The target is a bacterial 7,8-dihydroneopterin aldolase, an enzyme of folate biosynthesis, shown here as a sequence that may be one domain of it: MTVFVRGLEVAAGIGVYDHEQGRLQRLVIDVTLEMTPAPIERLGDTINYETVAEAARAIVAEGHIGLVETFAERLALAMLKDARVRRCAVRIEKPGALGGEAVPGCELVLAR
The binder is a 72-residue minibinder, and its starting sequence is: SAREREKRRLRKEIKEDFENLAMFSRQGAALTGSLIRKGASDEEVSKVASGYLKLESQSIANIAKKLKRLAQ

Predicted starting complex, target first:
């Protein structure tokens, strides 16, 4: 079974360049989780979608991150702490980073 | 002119900073409230809340600086 959150928006300190220090950039995050097959009979038998948003927000609270790839890796690793998650795909866009002409970003897939 | 381009940039950035401030307030309250509801330790709640308050302080400082620059 696949569980997902799409369009999760945060603002974070991101970037390694001098002009990016002290700046806050908007990130748009998609998370896709492939779950270990199991009967889903109770709310606790699946991942709460709020947990994905909370993991992303906790990373924001930790402070400035040099690379958006590092943010994606931390989020994917946080999701994999749940033994029911077999594979986590994280896609992050930095809209506006190239003046609106293009949207840079990254996509990271981690699996057990 | 260079000055007029700078003013247009500053206005856009101030608007974005206010939007970020509102987002941090909303998302910081949501995460903090969820942690309290789930019985997280006072230390964990304080750490997350302080992280978001730091981001809000940065946003406010950036706005103040840009407003001064805009008025010059």
């Amino acid at each position: 079974m696949t569980v997902f959150v799409r369009g999760l928006e945060v603002a974070a300190g991101i970037g390694v360049y001098d002009h990016e220090q002290g700046r806050l950039q908007r990130l748009v995050i998609d998370v896709t989780l492939e779950m270990t097959p199991a009967p889903i009979e109770r709310l606790g038998d699946t991942i709460n979608y709020e947990t994905v948003a909370e993991a992303a927000r906790a990373i924001v609270a930790e402070g400035h991150i040099g690379l958006v790839e590092t943010f994606a890796e931390r989020l994917a690793l946080a999701m994999l702490k749940d033994a029911r998650v077999r594979r986590c795909a994280v896609r992050i866009e930095k809209p506006g980073a190239l003046g609106g002409e293009a949207v840079p970003g990254c996509e990271l897939v981690l699996a057990r | 002119s260079a000055r007029e381009r700078e003013k247009r940039r500053l206005r856009k950035e101030i608007k974005e900073d206010f939007e970020n401030l509102a987002m941090f307030s909303r998302q910081g309250a949501a995460l903090t409230g969820s942690l309290i509801r789930k019985g997280a330790s006072d230390e964990e709640v304080s750490k997350v809340a302080s992280g978001y308050l730091k981001l809000e302080s940065q946003s406010i400082a950036n706005i103040a600086k840009k407003l001064k620059r805009l008025a010059q």

The site joins a helical face (Glu54, Arg57, Ala58, Val60, Ala61) to strand residues (Glu9, Val10, Ala11, Gln25, Arg26) and loops (Gly13, Gln21 to Leu24, Gly63, His64). It is greasy in the middle, with charge at its edges. Two binder helices cover it. On helix 1, Met23 and Phe24 sit against the strand and the target's Leu24, Gln27 hydrogen-bonds to the backbone of Glu9, Leu31 packs against Glu54, Arg57 and Ala58, and Ser34 and Lys38 both engage Glu54. On helix 2, Tyr52 covers Arg57, Val60 and Ala61 and hydrogen-bonds to the backbone of Arg57. The structures are predicted, and so is every effect described here, each read from how a model scores the interface rather than from an experiment.

The first design carries N20S, S34D and G51P. In this model, the three swaps together appear to leave the binder much worse at binding the target, so the incumbent stays as it is. In the incumbent, binder Ser34 hydrogen-bonds to the target's Glu54, while Asn20 and Gly51 make only slight contact. No reliable placement emerges for the new side chains. Asp34 would bring a negative charge towards Glu54, a plausible cost, though the swaps are not separated.

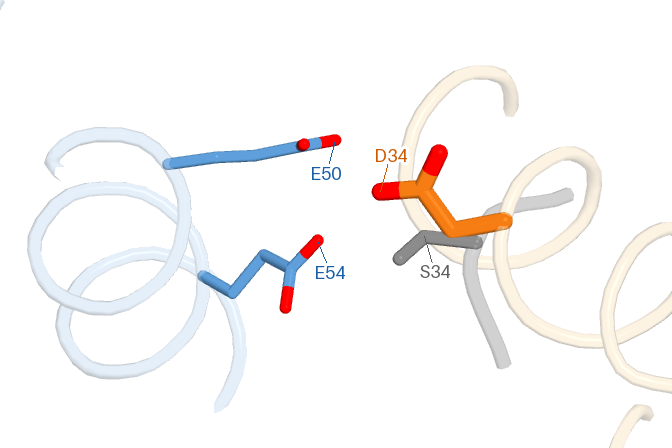
S34D on the binder, laid onto the incumbent's pose, with the old side chain in gray, the new one in orange and the target's Glu50 and Glu54 in blue. Here and below, any dashes link polar atoms that lie close in one sampled model; some don't hold up in repeat predictions, and the text doesn't count them.

The next design makes one swap on helix 2, Y52W. It appears to have no real effect on predicted binding, and the incumbent is kept. Trp52 still covers Val60 and Ala61 but gives up Tyr52's packing on Arg57 and its hydrogen bond to that residue's backbone. Elsewhere, binder Glu16 and Asp17 gain salt bridges to the target's Arg23, which may offset the loss.

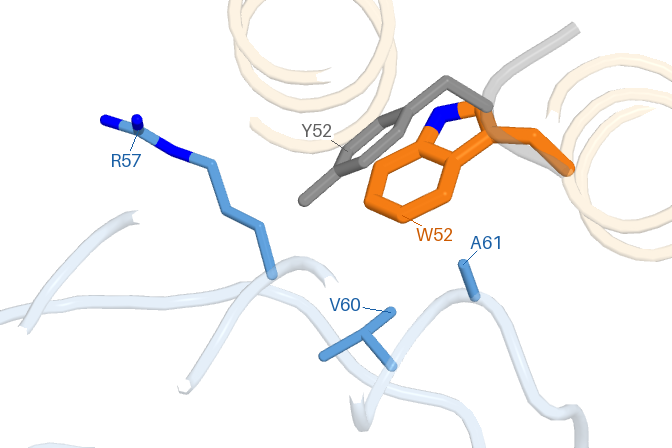
Y52W on the binder, beside the target's Arg57, Val60 and Ala61.

Now M23G, on helix 1. Carrying it, the binder forms a predicted interaction with the target that is stronger than the incumbent's, and M23G is carried forward. Met23 packs against Glu9 and Val10; Gly23 has no side chain to do so and makes no steady contact. Glu16 and Asp17 pair with the target's Arg23 here too, but the same pairing accompanies Y52W without a gain, so the contacts do not fully explain the result.

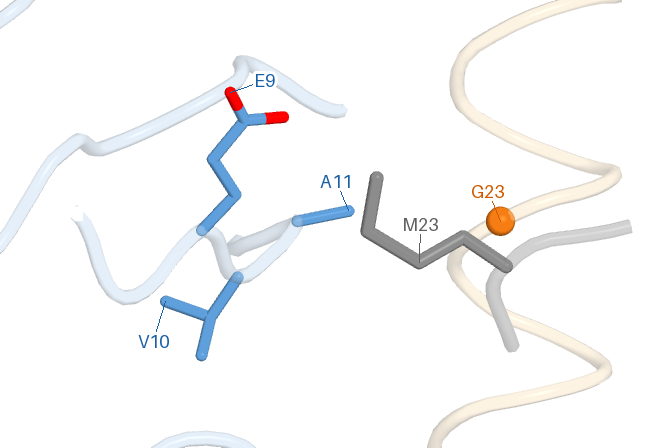
M23G on the binder, beside the target's Glu9, Val10 and Ala11.

L21I, L31E and K38F come together in the following design. In this model, they appear to leave the binder much worse at binding the target, and none is kept. The incumbent's Leu31 packs on Glu54, Arg57 and Ala58, Lys38 forms a salt bridge with Glu54, and Leu21 grazes the target's Leu24. The new arrangement cannot be read with confidence. Glu31 would put a negative charge near Glu54, while Phe38 cannot replace the lysine's positive one; either could contribute.

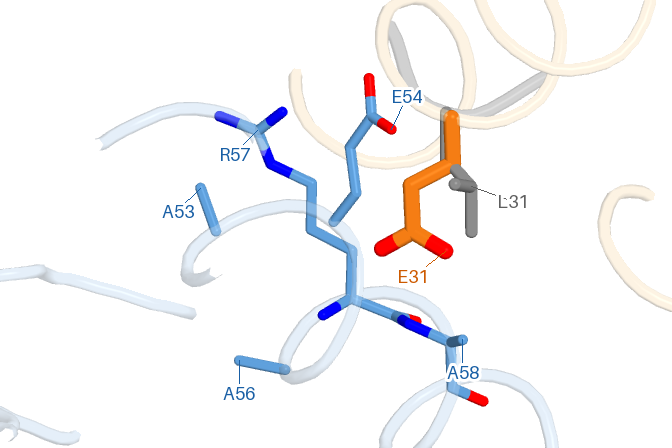
L31E on the binder, laid onto the incumbent's pose, beside the target's Ala53, Glu54, Ala56, Arg57 and Ala58.

Another design combines S34P, L55Q and K66R. The set appears to impair predicted binding severely, and the incumbent stands. Pro34 loses Ser34's hydrogen bond to Glu54. Gln55 still packs on Gly63 and adds His64, and Arg66, like Lys66, sits near the target's Arg23 with the same charge. The whole pose shifts, and binder Phe24 leaves Ala11 for Gly22 and Arg23. Proline fits poorly inside a helix, which may be part of the trouble, but the swaps are not told apart.

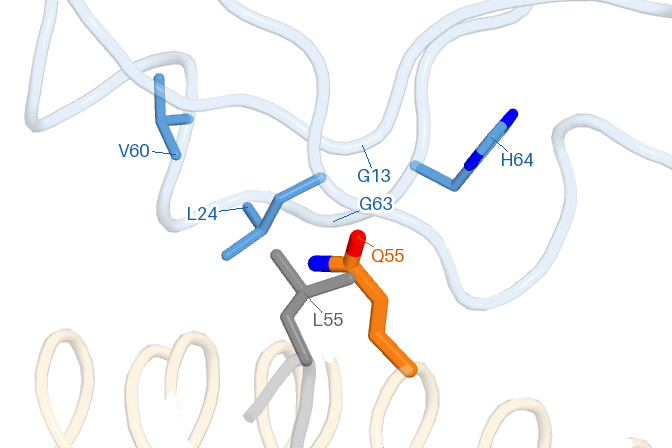
L55Q on the binder, beside the target's Gly13, Leu24, Val60, Gly63 and His64.

L31V is tested alone. Carrying it, the binder forms a predicted interaction with the target that is far weaker than the incumbent's, so Leu31 remains. Leu31 lies against Glu54, Arg57 and Ala58 in the middle of the helical face. Valine is also greasy but shorter, and the model finds no dependable placement for it. The likely reading is that this spot needs leucine's reach as well as its oiliness.

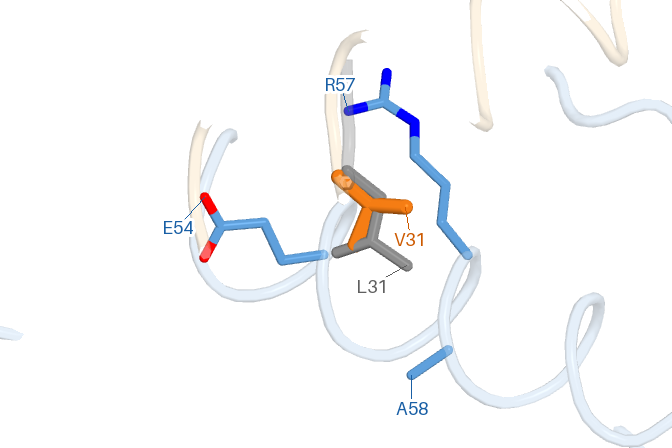
L31V on the binder, beside the target's Glu54, Arg57 and Ala58.

The next design has F24V, L31M and Y52K. In this model, the trio appears to leave the binder much worse at binding the target, and the incumbent is unchanged. Val24 keeps Ala11 and the target's Leu24 but loses Val60. Met31 keeps Arg57 and Ala58 but loses Glu54. Lys52 merely grazes Ala61, where Tyr52 had packed on Arg57, Val60 and Ala61 and hydrogen-bonded to Arg57's backbone. A charged lysine suits that greasy patch poorly, though its share of the loss is unknown.

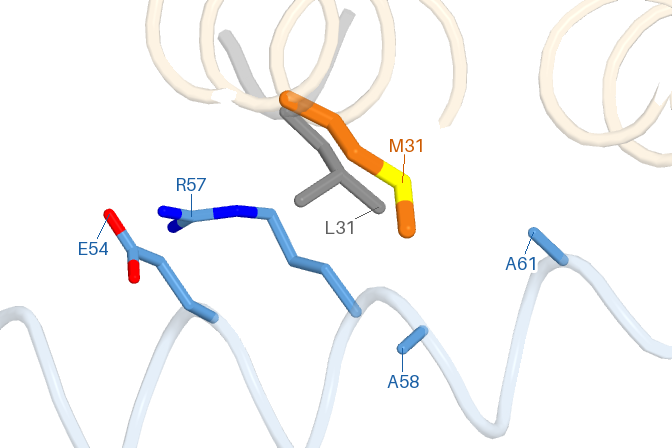
L31M on the binder, beside the target's Glu54, Arg57, Ala58 and Ala61.

L55F changes a single residue on helix 2. It appears to have no real effect on predicted binding, and Leu55 stays. Leu55 packs on Gly63; Phe55 instead spreads over Gly13, Gly22, Arg23, Leu24 and His64 of the target. The larger ring finds more to touch, yet the prediction does not improve, and the contacts alone do not say why.

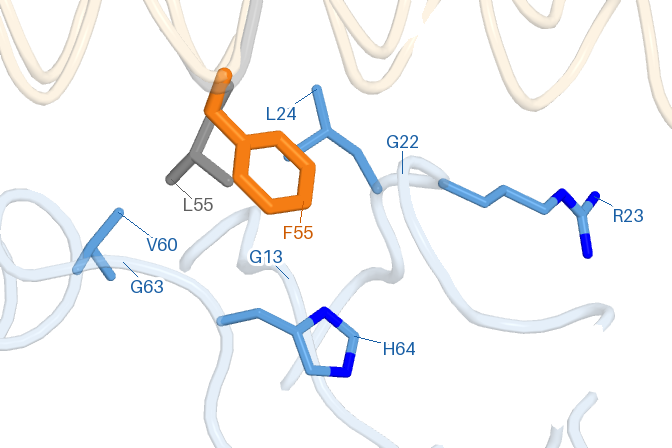
L55F on the binder, beside the target's Gly13, Gly22, Arg23, Leu24, Val60, Gly63 and His64.

Q27R is also a lone swap. Carrying it, the binder forms a predicted interaction with the target that is far weaker than the incumbent's, and Gln27 is retained. In the incumbent, Gln27 packs on Val10 and Arg57 and hydrogen-bonds to the backbone of Ala11. Arg27 has no trustworthy placement. It would bring a positive charge close to the target's Arg57, a probable source of repulsion.

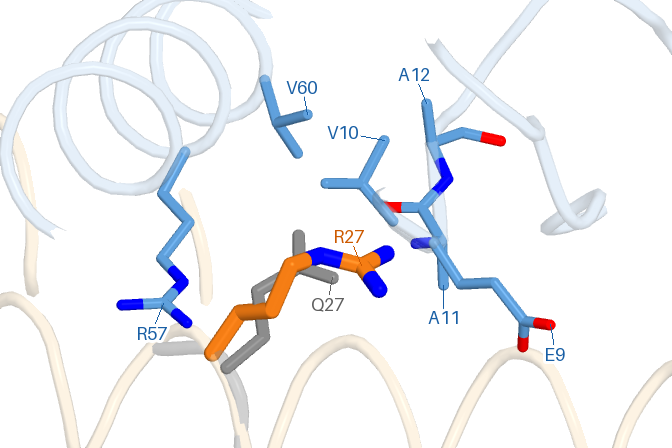
Q27R on the binder, laid onto the incumbent's pose, beside the target's Glu9, Val10, Ala11, Ala12, Arg57 and Val60.

F24L, Y52L and Q58E arrive together. In this model, they appear to leave the binder better at binding the target, and all are carried forward. Leu24 holds on to the target's Leu24 but drops Ala11 and Val60. Leu52 keeps only Ala61, without Tyr52's hydrogen bond, and residue 58 grazes Gly22 before and after. Binder Glu13 gains packing on Arg23, and Leu21 on the target's Leu24. These contacts do not clearly account for the gain, and no one swap can claim it.

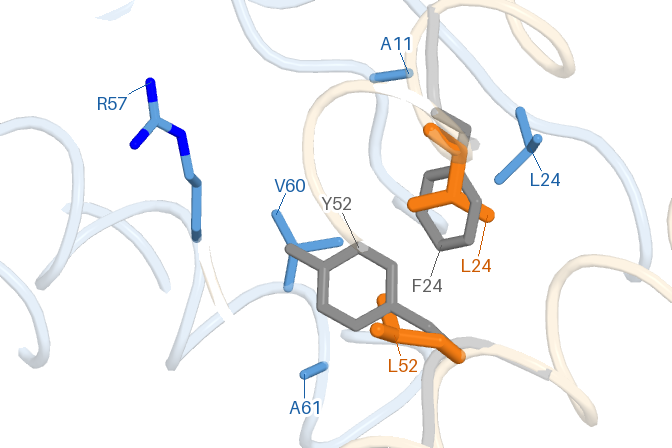
F24L and Y52L on the binder, beside the target's Ala11, Leu24, Arg57, Val60 and Ala61.

The next design sets S1N, G23L and L52Y on that incumbent. The set appears to improve predicted binding, and all of it is carried forward. Leu23 packs on Glu9, Val10 and Ala11, where Gly23 barely reached Ala11. Tyr52 returns, recovering Arg57, its backbone hydrogen bond and Val60. Residue 1 has no steady contact either way. The refilled greasy surface is a reasonable explanation, but the share of each swap is unknown.

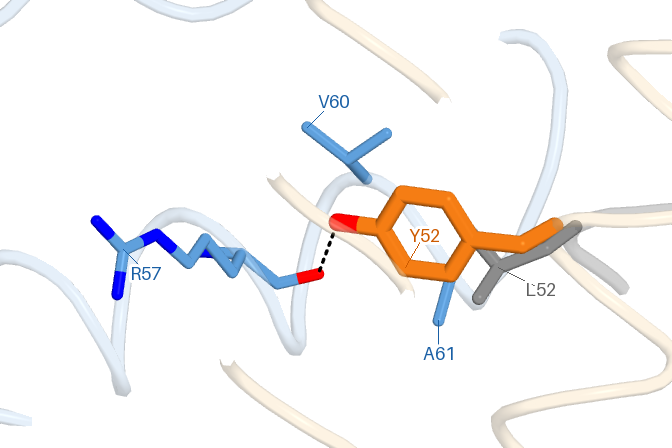
L52Y on the binder, beside the target's Arg57, Val60 and Ala61.

E16Q removes a negative charge from helix 1. Carrying it, the binder forms a predicted interaction with the target that matches the incumbent's, and Glu16 stays. Both side chains only brush the target's Arg23. With so little contact to begin with, losing the charge probably costs little.

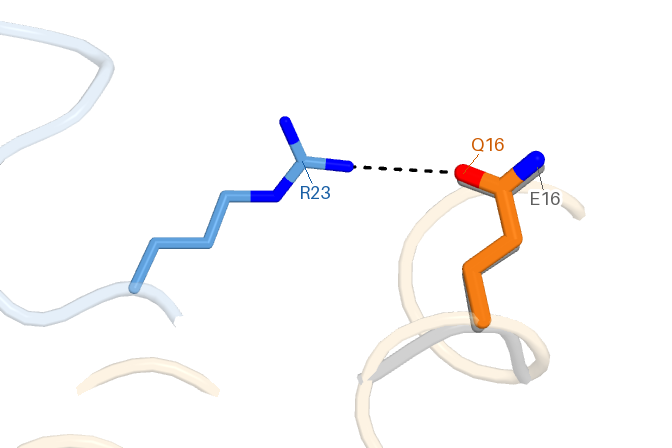
E16Q on the binder, beside the target's Arg23.

E16W, L55T and S59M form the next set. In this model, they appear to leave the binder much worse at binding the target, and the incumbent is kept. Trp16 gains a hydrogen bond to the backbone of the target's Leu24, and Met59 packs on that leucine as Ser59 did. Thr55, however, barely touches it, whereas Leu55 packed on Val60 and Gly63. Losing that greasy contact may matter, but the swaps are not isolated.

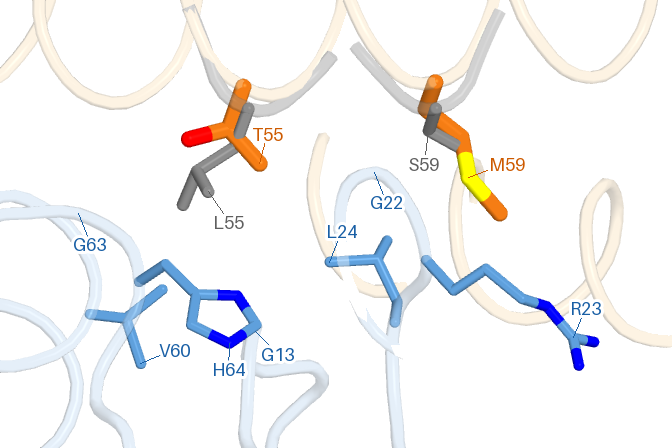
L55T and S59M on the binder, beside the target's Gly13, Gly22, Arg23, Leu24, Val60, Gly63 and His64.

E58D shortens an acid on helix 2. It appears to have no real effect on predicted binding, and Glu58 remains. Either side chain only skims Gly22, and the charge is the same, so little seems to be at stake.

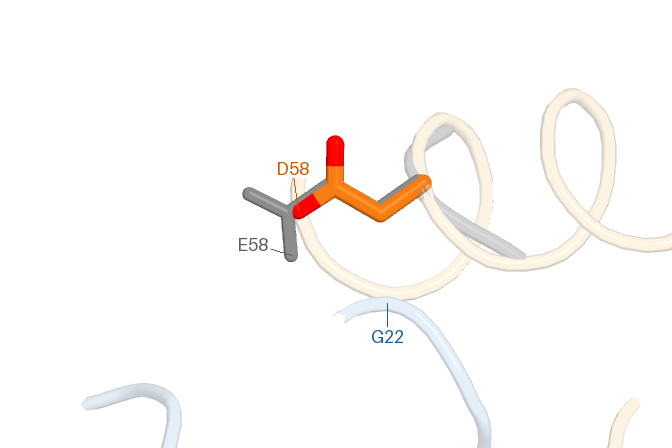
E58D on the binder, beside the target's Gly22.

K66H follows, also on helix 2. Carrying it, the binder forms a predicted interaction with the target that matches the incumbent's, and Lys66 stays. Lys66 lies near the target's Arg23, positive beside positive; His66 makes no steady contact. Easing that repulsion might be expected to help, but Leu55 also loses its packing on Gly63 and Asn62 its packing on Gly22, which may cancel any benefit.

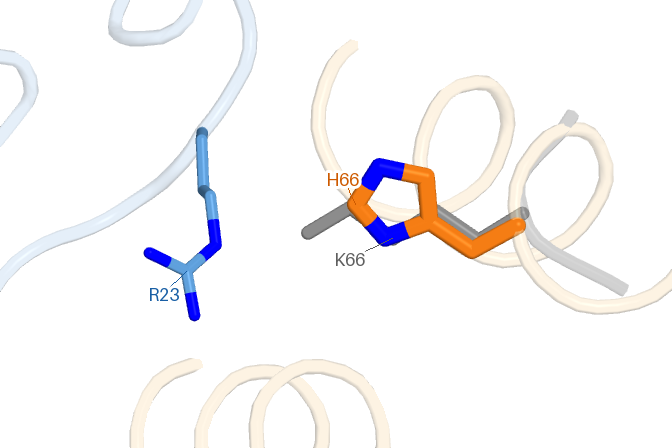
K66H on the binder, beside the target's Arg23.

A further design joins L24R, G51Y and K66N. In this model, they appear to leave the binder much worse at binding the target, and none is kept. Arg24 still packs on the target's Leu24 and hydrogen-bonds to the backbone of Ala11. Tyr51 packs on Ala61 and Gly63 and hydrogen-bonds to the backbone of His64, while Asn66 has no steady contact. Meanwhile Leu31 loses Glu54 and Ala58, and Leu55 loses Val60. The new polar contacts may not repay that disturbed greasy core.

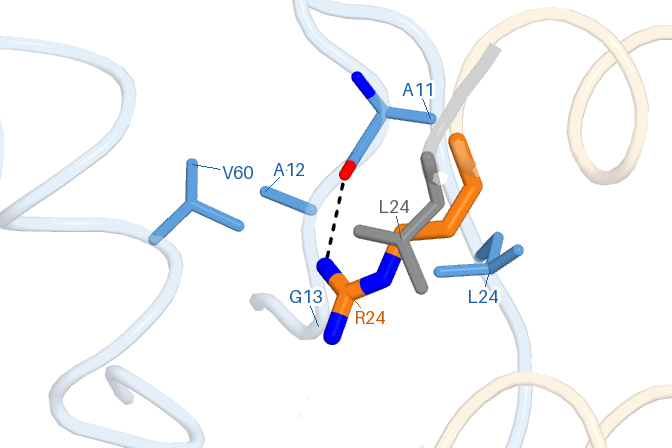
L24R on the binder, beside the target's Ala11, Ala12, Gly13, Leu24 and Val60.

The best design overall is therefore the one completed by S1N, G23L and L52Y. It differs from the start by S1N, M23L, F24L and Q58E, with Tyr52 restored, and its predicted binding is far stronger than the starting design's: NAREREKRRLRKEIKEDFENLALLSRQGAALTGSLIRKGASDEEVSKVASGYLKLESESIANIAKKLKRLAQ

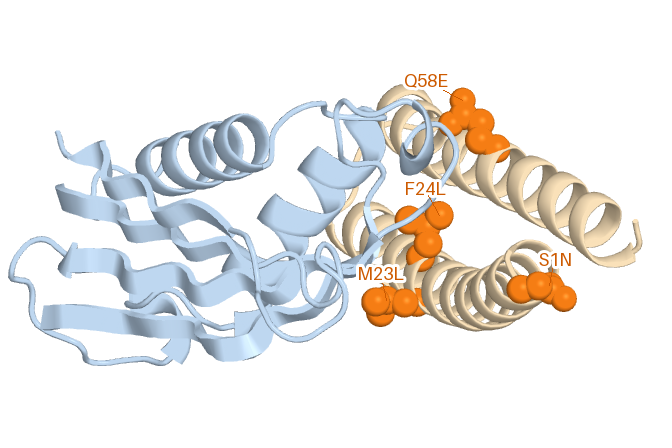
The whole final complex, target in pale blue and binder in pale orange, with the side chains that differ from the start as orange spheres.

What this target wants, as far as the predictions go, is a greasy core held by a few well-placed polar contacts. Position 31 is the strictest: leucine is favored, valine alone costs dearly, and glutamate and methionine appear only in sets that fail. Position 27 favors neutral glutamine over arginine. Position 24 accepts phenylalanine or leucine, while valine and arginine occur in losing sets. Position 23 is more forgiving, since glycine improves on methionine and leucine later arrives in a better set. Position 52 favors a greasy or aromatic side chain: tyrosine and tryptophan score alike, leucine is tolerated within a winning set, and lysine sits in a losing one. Position 55 takes leucine or phenylalanine, with glutamine and threonine seen only in losing sets.

Near Glu54, the predictions favor keeping Ser34 and Lys38; an added acid or a lost positive charge is a reasonable thing to avoid, though never tested alone. At the rim, positions 16, 58 and 66 tolerate modest swaps and offer little gain. Proline within the helices is best avoided, with the same caution. Above all, a new contact is not a gain in itself: it has to leave the greasy core in place.